# Nanobody edits against a Colwellia PDZ domain-containing protein

The target is a PDZ domain-containing protein from an unclassified Colwellia, and the sequence used may be just one domain of it. The binder is a 125-residue nanobody.

Target sequence: MQYRKKLVILLFVLFSVNSFAGDKKIKIGVTWDYTASGFFSPEVDELIVNKVIANSPAEKAGLKVGDKVLSLEGCNIPGCPASKVKGYLKSDSGTELHLVIENNKGVVENLMITVG

Starting nanobody: QVQLVESGGGSVQAGGSLRLSCAASGSTFSIVLMGWFRQAPGKEREGVAALLWSDGSTYYANSVKGRFTVSLDNAKNTVYLQMNSLKPEDTALYYCAAAVGIGFSPDSGNWYDYWGQGTQVTVSA

Backbone model:
């Protein structure tokens, strides 16, 4: 059974410890619209950019609303296990995430997000 | 940041019923999917039933369709598994599990991020 869920990746606007006023880091800055198949071990069927947060690593990488992810770290979509997608999107700060996307004009692009 | 506690397990004769509970606490707003799993001695853990948090859609393993019902009490953040017409082959340790949204999950290799400790169900002939 396939289901569809809008997920908001809320990278916290972290209220820094008092000694770090002004330090806030958005890890990626995307909310995703996705479909997945399977209930016990799902695979991602589609992963589409729903929103891009201004001044985020995703915006700096050139990711746009409506971009369709075809591959994340070499894991092809459709078919990538949802657990792998989750793991990549939670990568540590400084990680270079490599995406292959199809934009809303059907053009395939390679993008790299440096996790904040 | 989600804690899950199962209860309601026990021993019952074949044909009987049990109701399992899974109380969720912590960052429950992040939950997308709740699942019930079971593991019998010497066997791999298998999925039993699942419930999509957003719209209440349910899915069942073929072996339990028509006998088991999963439901949600949103006010109590508690998922139930009603098990009717129990068979000896339903004997297992039953776990509830929660999958959180893609941006909220811990670093794990599984779709289900948080797991309870399990509750034993024993069905005698």
């Amino acid at each position: 059974m396939q289901y569809r869920k809008k997920l908001v990746i809320l990278l916290f606007v972290l209220f820094s410890v008092n000694s770090f006023a002004g330090d806030k880091k958005i890890k990626i800055g995307v909310t995703w619209d996705y479909t997945a198949s399977g209930f016990f071990s799902p695979e991602v069927d589609e992963l589409i950019v729903n929103k891009v947060i201004a001044n985020s690593p995703a915006e700096k990488a050139g990711l746009k609303v409506g971009d369709k992810v075809l591959s994340l770290e070499g894991c092809n979509i459709p078919g990538c296990p949802a657990s792998k997608v989750k793991g990549y999107l939670k990568s540590d700060s400084g990680t270079e995430l490599h995406l292959v996307i199809e934009n809303n004009k059907g053009v395939v692009e390679n993008l790299m997000i440096t996790v904040g | 940041q989600v804690q899950l506690v199962e209860s309601g397990g026990g021993s019952v004769q074949a044909g009987g019923s049990l109701r399992l509970s899974c109380a969720a606490s912590g960052s429950t707003f992040s939950i997308v999917l709740m699942g019930w799993f079971r593991q019998a001695p010497g066997k791999e853990r298998e999925g039993v039933a699942a419930l999509l948090w957003s719209d209440g859609s349910t899915y069942y393993a073929n072996s339990v369709k028509g006998r088991f019902t999963v439901s949600l009490d949103n006010a109590k953040n508690t998922v139930y598994l009603q098990m009717n017409s129990l068979k000896p082959e339903d004997t297992a340790l039953y776990y509830c599990a929660a999958a959180v949204g893609i941006g909220f999950s811990p670093d794990s290799g599984n779709w289900y991020d948080y797991w309870g400790q399990g509750t034993q169900v024993t069905v005698s002939a």

Numbering is sequential along each chain and follows no antibody scheme. The site on the target combines a loop carrying Phe39, Phe40 and Pro42, a strand bearing Tyr34, and a helical stretch from Ala82 to Lys90, with N-terminal residues such as Tyr3 nearby.

None of these binders has been made or tested; all structures and binding effects are predictions. Each step edits the template, meaning the best design so far, and is compared with it.

## Step 1: L52F, W111Y and Y112H

In the binder's CDR2, Leu52 rests on target Tyr3. In CDR3, Trp111 lies against target Tyr34, Pro42 and Ala82, while Tyr112 contacts target Phe39 and Phe40 and hydrogen-bonds to the Phe39 backbone.

The variant's predicted binding underperforms the template's, and the edits are dropped. No reliable pose emerges. Shrinking both CDR3 aromatics may weaken the core of the interface, though L52F could also contribute.

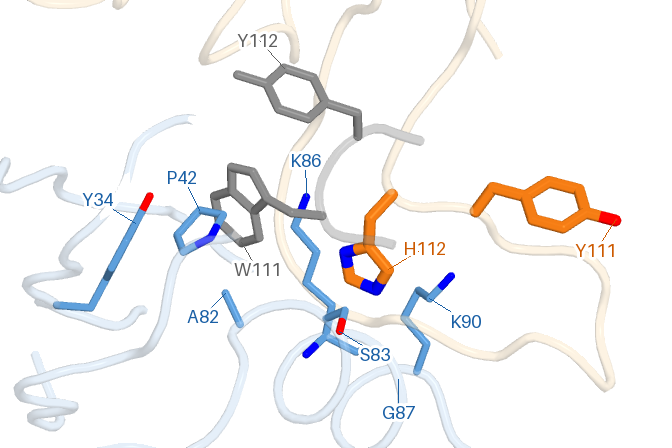
W111Y and Y112H near target Tyr34, Pro42 and Ala82, with the variant laid onto the earlier pose; in close-ups, old side chains are gray, new ones orange and target residues blue. Each close-up shows one of several predicted models, with close polar atoms joined by dashes; the discussion ignores those that don't recur across predictions.

## Step 2: Y59H and D107W

Binder Tyr59, in CDR2, sits against target Phe39 and Phe40. Asp107, in CDR3, only grazes target Lys90.

Relative to the template, these edits make the predicted interaction stronger, and both are kept. His59 retains the phenylalanine contacts, and Trp107 spreads over target Ser83, Lys86, Gly87 and Lys90, while binder Ile102 leaves target Leu7. An indole ring suits the long aliphatic stems of lysines, which may explain the gain, but neither edit is tested alone.

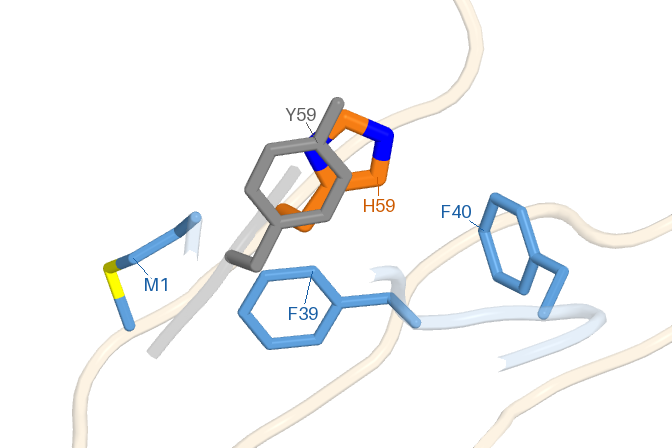
Y59H beside target Met1, Phe39 and Phe40.

## Step 3: L52S, S57N and I102T

Binder Leu52 contacts target Tyr3, and Ser57, also in CDR2, brushes target Met1 and Phe39. Ile102, in CDR3, leans on target Tyr34 and Lys86.

For this variant, predicted affinity falls sharply, so the template stays. The complex cannot be placed with confidence. Trading leucine and isoleucine for smaller hydroxyl-bearing residues removes nonpolar surface, a possible cause that cannot be pinned on one edit.

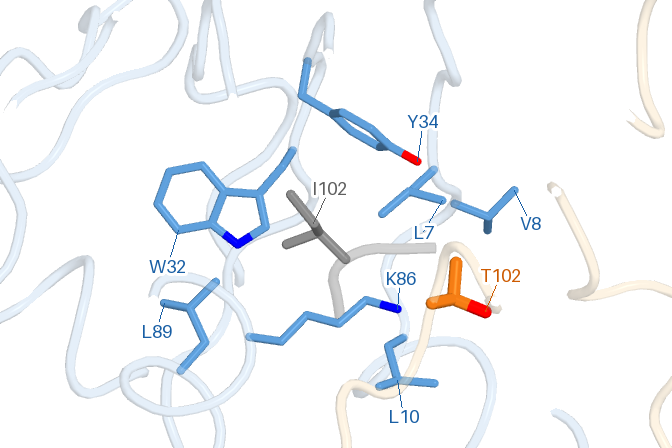
I102T near target Trp32, Tyr34 and Lys86, with the variant laid onto the earlier pose.

## Step 4: L33H

Binder Leu33, in CDR1, rests against target Phe39.

Once L33H is made, the binder is expected to grip the target more tightly, and the variant becomes the template. His33 keeps Phe39 and also reaches target Tyr3, although binder Trp111 loses target Tyr34. The flat imidazole probably fits among these aromatic rings better than a branched leucine.

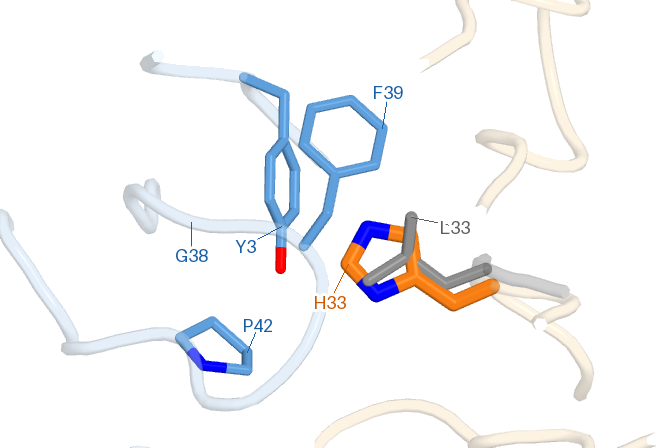
L33H with target Tyr3, Gly38, Phe39 and Pro42.

## Step 5: L52R

Binder Leu52 still lies against target Tyr3.

Introducing L52R raises predicted binding, and the edit is carried forward. Arg52 settles on target Phe39 instead. Binder Val32, His33 and Phe104 lose their contacts with target Lys5, Tyr3 and Leu7 respectively, suggesting that these N-terminal contacts are dispensable. Arginine can lie along an aromatic ring, but the contacts do not establish that its charge matters.

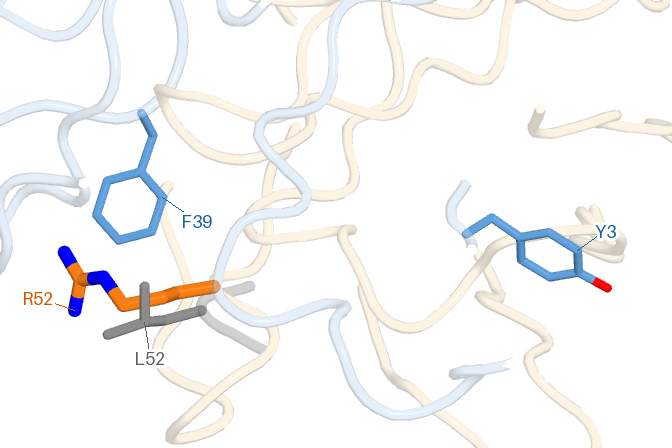
L52R with target Tyr3 and Phe39.

## Step 6: L51S, A99V and G101F

All of these binder residues make only glancing contact: Leu51 in CDR2 with target Phe39, Ala99 in CDR3 with target Lys86, and Gly101 with target Tyr34 and Lys86.

The takeaway is that predicted binding deteriorates badly, and the edits are discarded. There is no dependable pose to inspect. Added bulk may crowd the base of CDR3, or serine at 51 may undermine the nanobody's own packing.

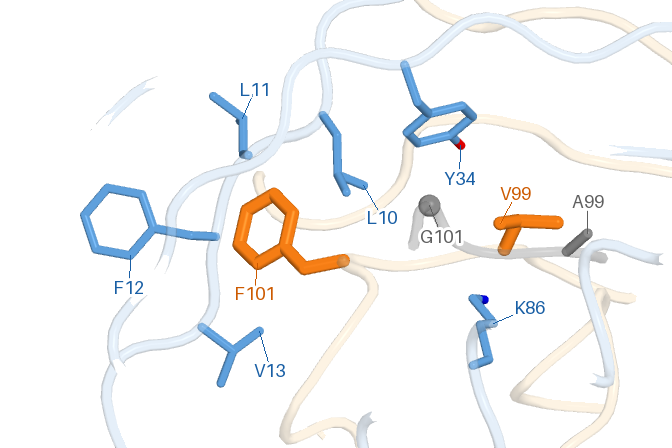
G101F and A99V near target Leu11, Tyr34 and Lys86.

## Step 7: H59Y and G109P

Binder His59 contacts target Phe39 and Phe40, and H59Y restores the starting residue. Gly109, in CDR3, skims target Ser83.

The variant's modelled binding falls far short of the template's, so neither edit is kept. The binder takes a different pose, in which neither new residue holds a stable contact. Tyr59 was compatible with the site in the starting design, so suspicion leans toward proline, which forbids many backbone angles open to glycine.

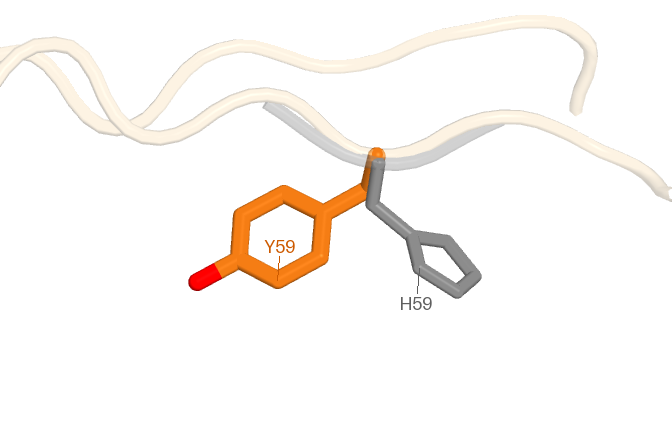
H59Y, with the old binder laid onto the new pose and no target residue near enough to draw.

## Step 8: S57P, G109D and W111P

Binder Ser57 and Gly109 lightly touch target Phe39 and Ser83 respectively. Trp111 covers target Pro42, Ala82 and Lys86 and makes a backbone hydrogen bond to that lysine.

Relative to the template, the predicted interaction is much weaker, and the edits are set aside. No trustworthy pose is found. Proline cannot replace the indole's broad surface, a plausible cause, though the other edits also restrict loop backbones.

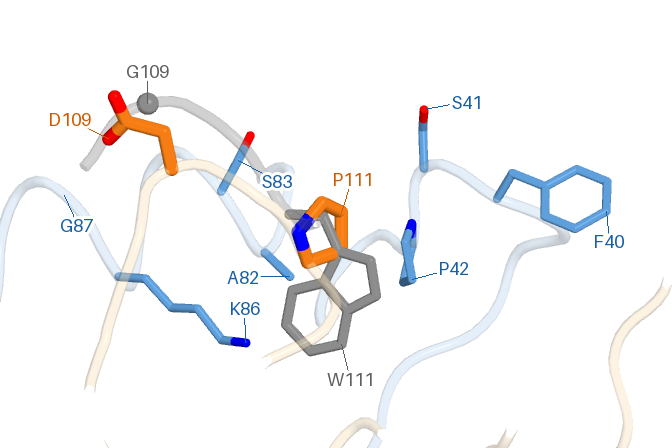
W111P and G109D near target Pro42, Ala82, Ser83 and Lys86.

## Step 9: S105E

Binder Ser105, in CDR3, contacts target Lys86 and hydrogen-bonds through its backbone to target Lys90.

For the S105E variant, predicted affinity stays about level, and the template is unchanged. Glu105 lies against Lys90 and forms a salt bridge with it, in place of serine's interactions. An exposed ion pair often yields little net benefit because both charges are already well hydrated, which may apply here.

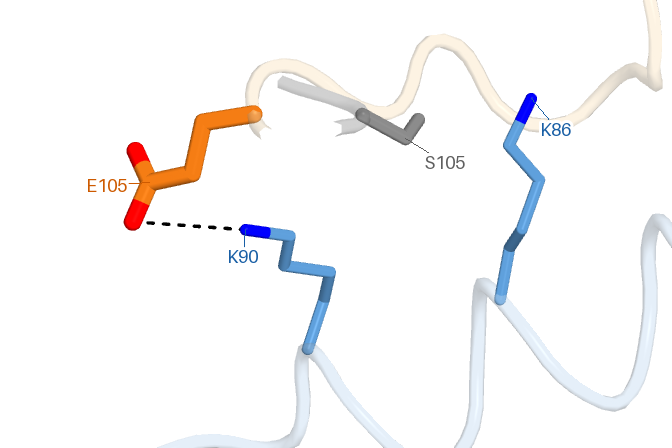
S105E with target Lys86 and Lys90.

## Step 10: A50V, G101P and F104V

Binder Ala50, in CDR2, sits against target Phe39 and Phe40. In CDR3, Gly101 grazes target Tyr34 and Lys86, and Phe104 contacts target Val13.

With these edits, the binder is predicted to hold the target more tightly, and all join the template. Val50 keeps both phenylalanines, Pro101 meets Tyr34, and binder Ile102 regains Lys86, while Val104 has no lasting contact. Valine may fill the space by the rings more fully and proline may steady the loop, but their contributions cannot be separated.

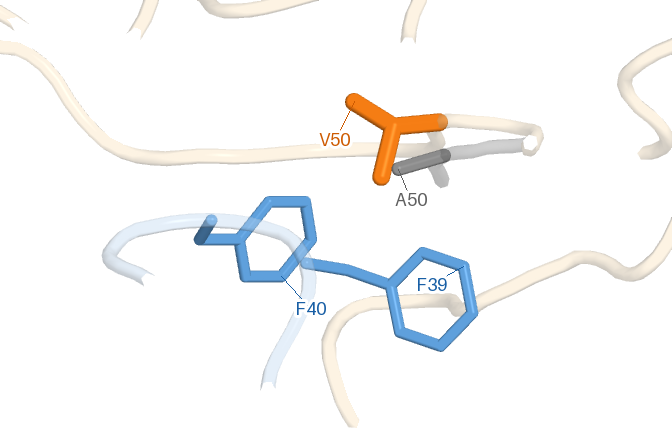
A50V with target Phe39 and Phe40.

## Step 11: F29S, S105P and N110T

Binder Phe29, in CDR1, has no stable target contact. In CDR3, Ser105 touches target Lys86, and Asn110 brushes target Ser83 and Lys86.

Introducing these edits raises predicted binding, and they are carried forward together. Ser29 and Pro105 make no persistent contact, and Thr110 stays as peripheral as the asparagine. Binder Trp107, however, gains target Lys27 and Leu89. The benefit may be indirect, with a reshaped CDR3 seating the tryptophan better.

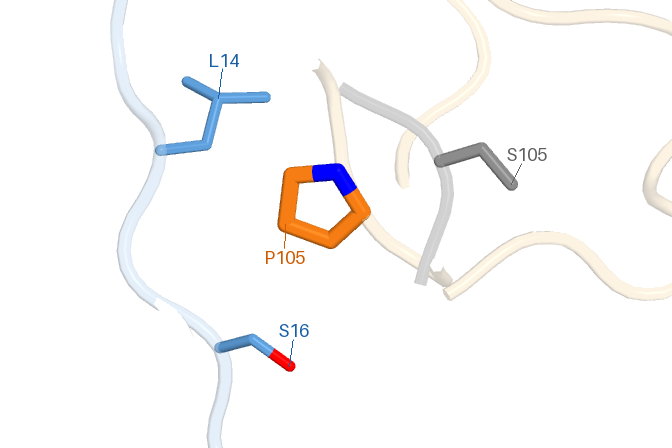
S105P near target Leu14 and Ser16, with the old binder laid onto the new pose.

## Step 12: R52I

Binder Arg52 lies along target Phe39.

The R52I variant's predicted binding parallels the template's, so arginine stays. Ile52 also contacts Phe39, while binder His33 loses that ring and His59 loses target Phe40. A positive charge at position 52 appears unnecessary.

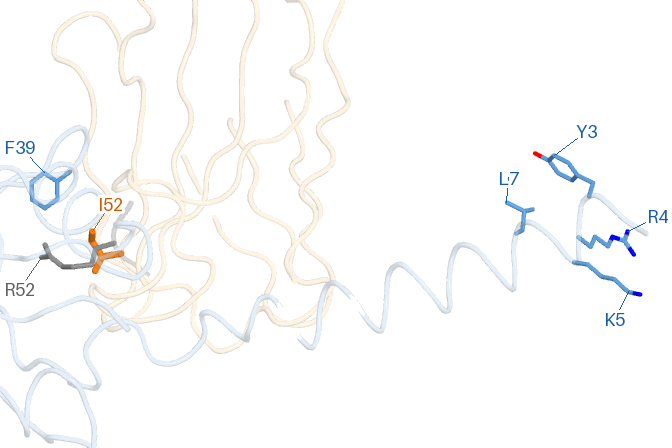
R52I near target Tyr3, Lys5 and Phe39.

## Step 13: P101V and V104I

Binder Pro101 nestles against target Leu11 and Tyr34, while Val104 has no consistent partner.

The takeaway is a steep decline in predicted binding, and both edits are dropped. Val101 only skims target Tyr34 and Lys86, and Ile104 gains a backbone hydrogen bond to target Lys90. Losing proline's fit and backbone constraint is a likely explanation, though V104I may share responsibility.

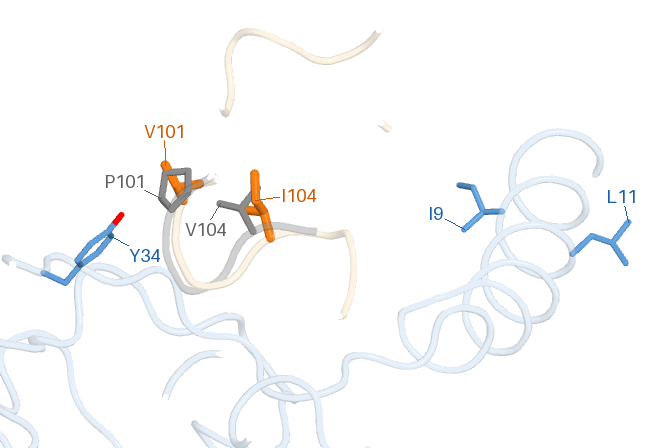
P101V and V104I near target Ile9, Leu11 and Tyr34.

## Step 14: S30R, P106G and W107L

Binder Ser30 in CDR1 and Pro106 in CDR3 make no sustained contact. Trp107 rests on target Lys27, Leu89 and Lys90.

Relative to the template, the modelled interaction is weaker, and the edits are not kept. Arg30 finds no partner, Gly106 grazes Lys90, and Leu107 makes only a backbone hydrogen bond to Lys90. The lost indole surface probably matters, and glycine may also loosen the loop.

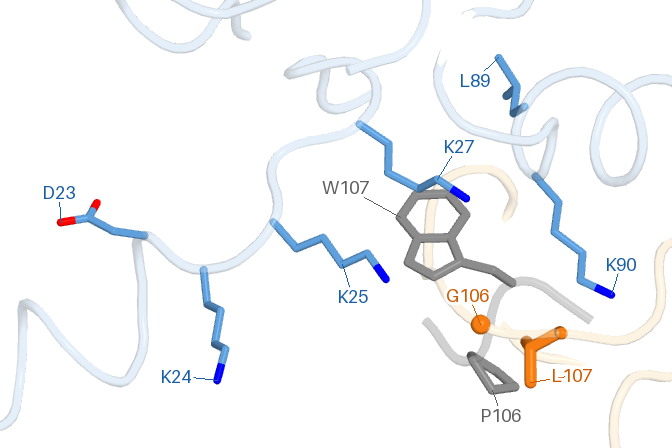
W107L and P106G near target Lys27, Leu89 and Lys90.

## Step 15: Y112P

Binder Tyr112 contacts target Phe39 and Phe40 and hydrogen-bonds to the Phe39 backbone.

For the Y112P variant, predicted affinity drops steeply, and tyrosine stays. Pro112 holds no stable contact and the pose shifts. Binder His33 and Arg52 lose Phe39, and Trp107 loses target Lys27, while Gly109 gains a hydrogen bond between its backbone and that of target Gly87. Tyr112 appears to anchor the wider interface, although proline may distort the loop as well as removing the ring and hydroxyl.

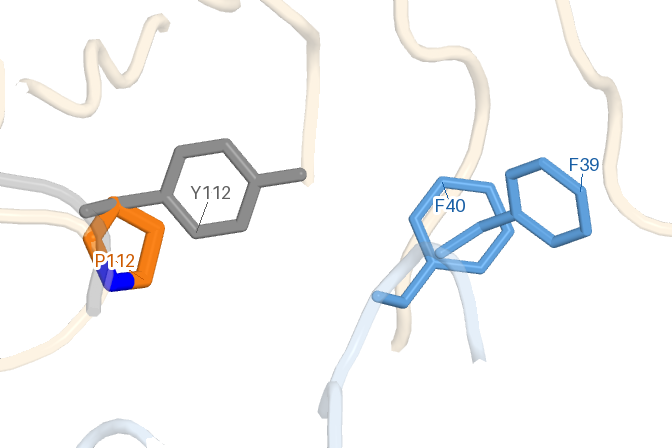
Y112P with target Phe39 and Phe40.

## Step 16: R52Q, P101F and G109Y

Binder Arg52 contacts target Phe39, and Pro101 contacts target Leu11 and Tyr34. Gly109 passes lightly over target Ser83, Lys86, Gly87 and Lys90.

Once these edits are made, the binder is expected to grip far more loosely, so the template stands. No credible pose results. Large rings at 101 and 109 may not fit so close to the target. This agrees with steps 6 to 8, although neither position is ever changed alone.

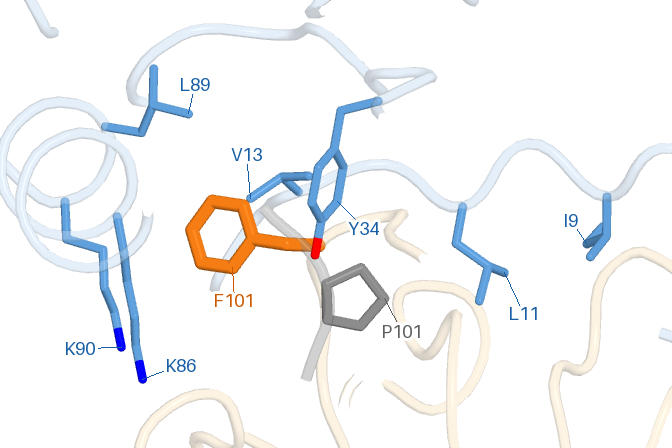
P101F near target Leu11, Tyr34 and Lys86.

## Step 17: R52D

The template's Arg52 rests on target Phe39.

Introducing R52D leaves predicted binding essentially intact, and the template is retained. Asp52 only brushes target Met1, Tyr3 and Phe39, and the pose shifts. Binder His59 loses target Phe40, while Trp107 gains target Lys25 and Ser108 makes a backbone hydrogen bond to target Lys90. These gains may offset the losses. Since even charge reversal is tolerated, the advantage of arginine over leucine in step 5 remains unexplained.

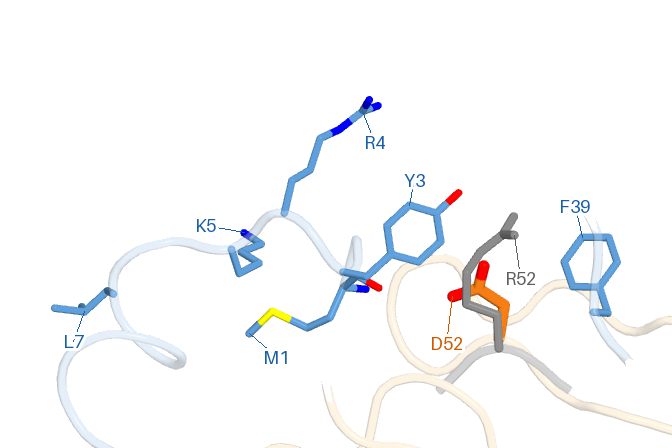
R52D near target Met1, Tyr3 and Phe39.

## Step 18: T58S

Binder Thr58, in CDR2, makes slight contact with target Phe39.

The takeaway for T58S is that predicted binding holds steady, and threonine stays. Ser58 touches Phe39 just as lightly, so the missing methyl group seems to contribute little.

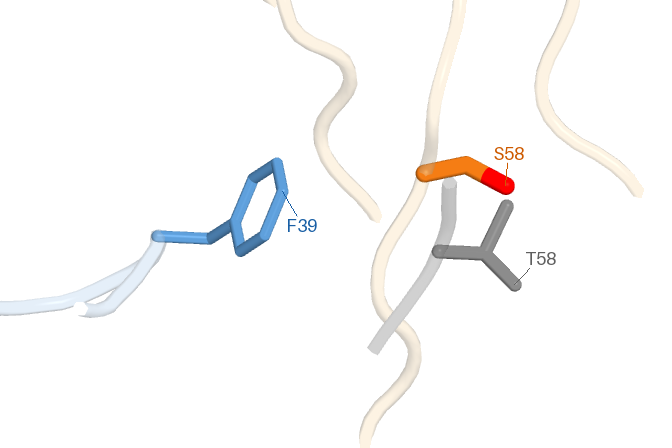
T58S beside target Phe39.

## What this target wants from a binder

The best design overall is the template from step 11, carrying F29S, L33H, A50V, L52R, Y59H, G101P, F104V, S105P, D107W and N110T. It is predicted to bind far better than the starting nanobody, and its interface is modelled with confidence.

Final nanobody: QVQLVESGGGSVQAGGSLRLSCAASGSTSSIVHMGWFRQAPGKEREGVAVLRWSDGSTHYANSVKGRFTVSLDNAKNTVYLQMNSLKPEDTALYYCAAAVPIGVPPWSGTWYDYWGQGTQVTVSA

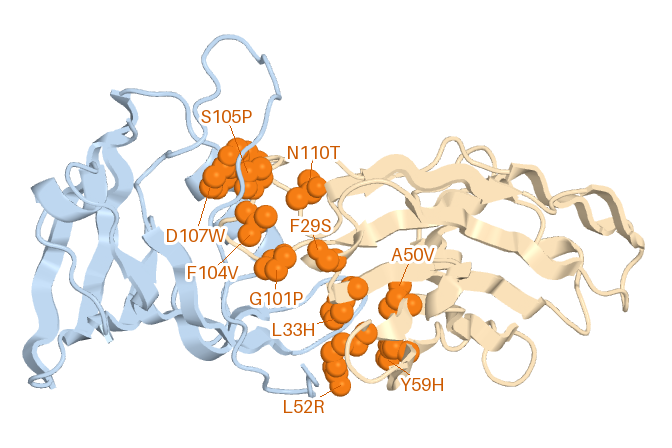
The final complex, with the target pale blue, the binder pale orange and side chains that differ from the start as orange spheres.

The predictions favor enclosing target Phe39 and Phe40 with rings and compact nonpolar side chains. Binder Tyr112 has the clearest support, offering both aromatic surface and a hydrogen bond to the target backbone. Around it, histidine is preferred to leucine at 33, and framework Phe37, Val50 and His59 complete the enclosure. Position 52 is more permissive, accepting arginine, isoleucine or aspartate about equally.

Against target Tyr34 and the helix, the predictions favor a constrained CDR3 with broad nonpolar surfaces. Binder Pro101 and Ile102 meet Tyr34, Trp111 covers target Pro42, Ala82 and Lys86, and Trp107 covers target Lys27, Leu89 and Lys90. Target Lys86 also pairs with binder Asp113 and the backbone of Val100, interactions present from the start but never tested by an edit.

The predictions argue against proline at binder position 112. With less certainty, because the edits come in groups, they also disfavor shrinking Trp107 or Trp111, making Ile102 polar, putting valine or phenylalanine at 101, and replacing Gly109. An added salt bridge to target Lys90 brings no clear predicted gain, so close nonpolar fit and loop shape look more promising than extra charge.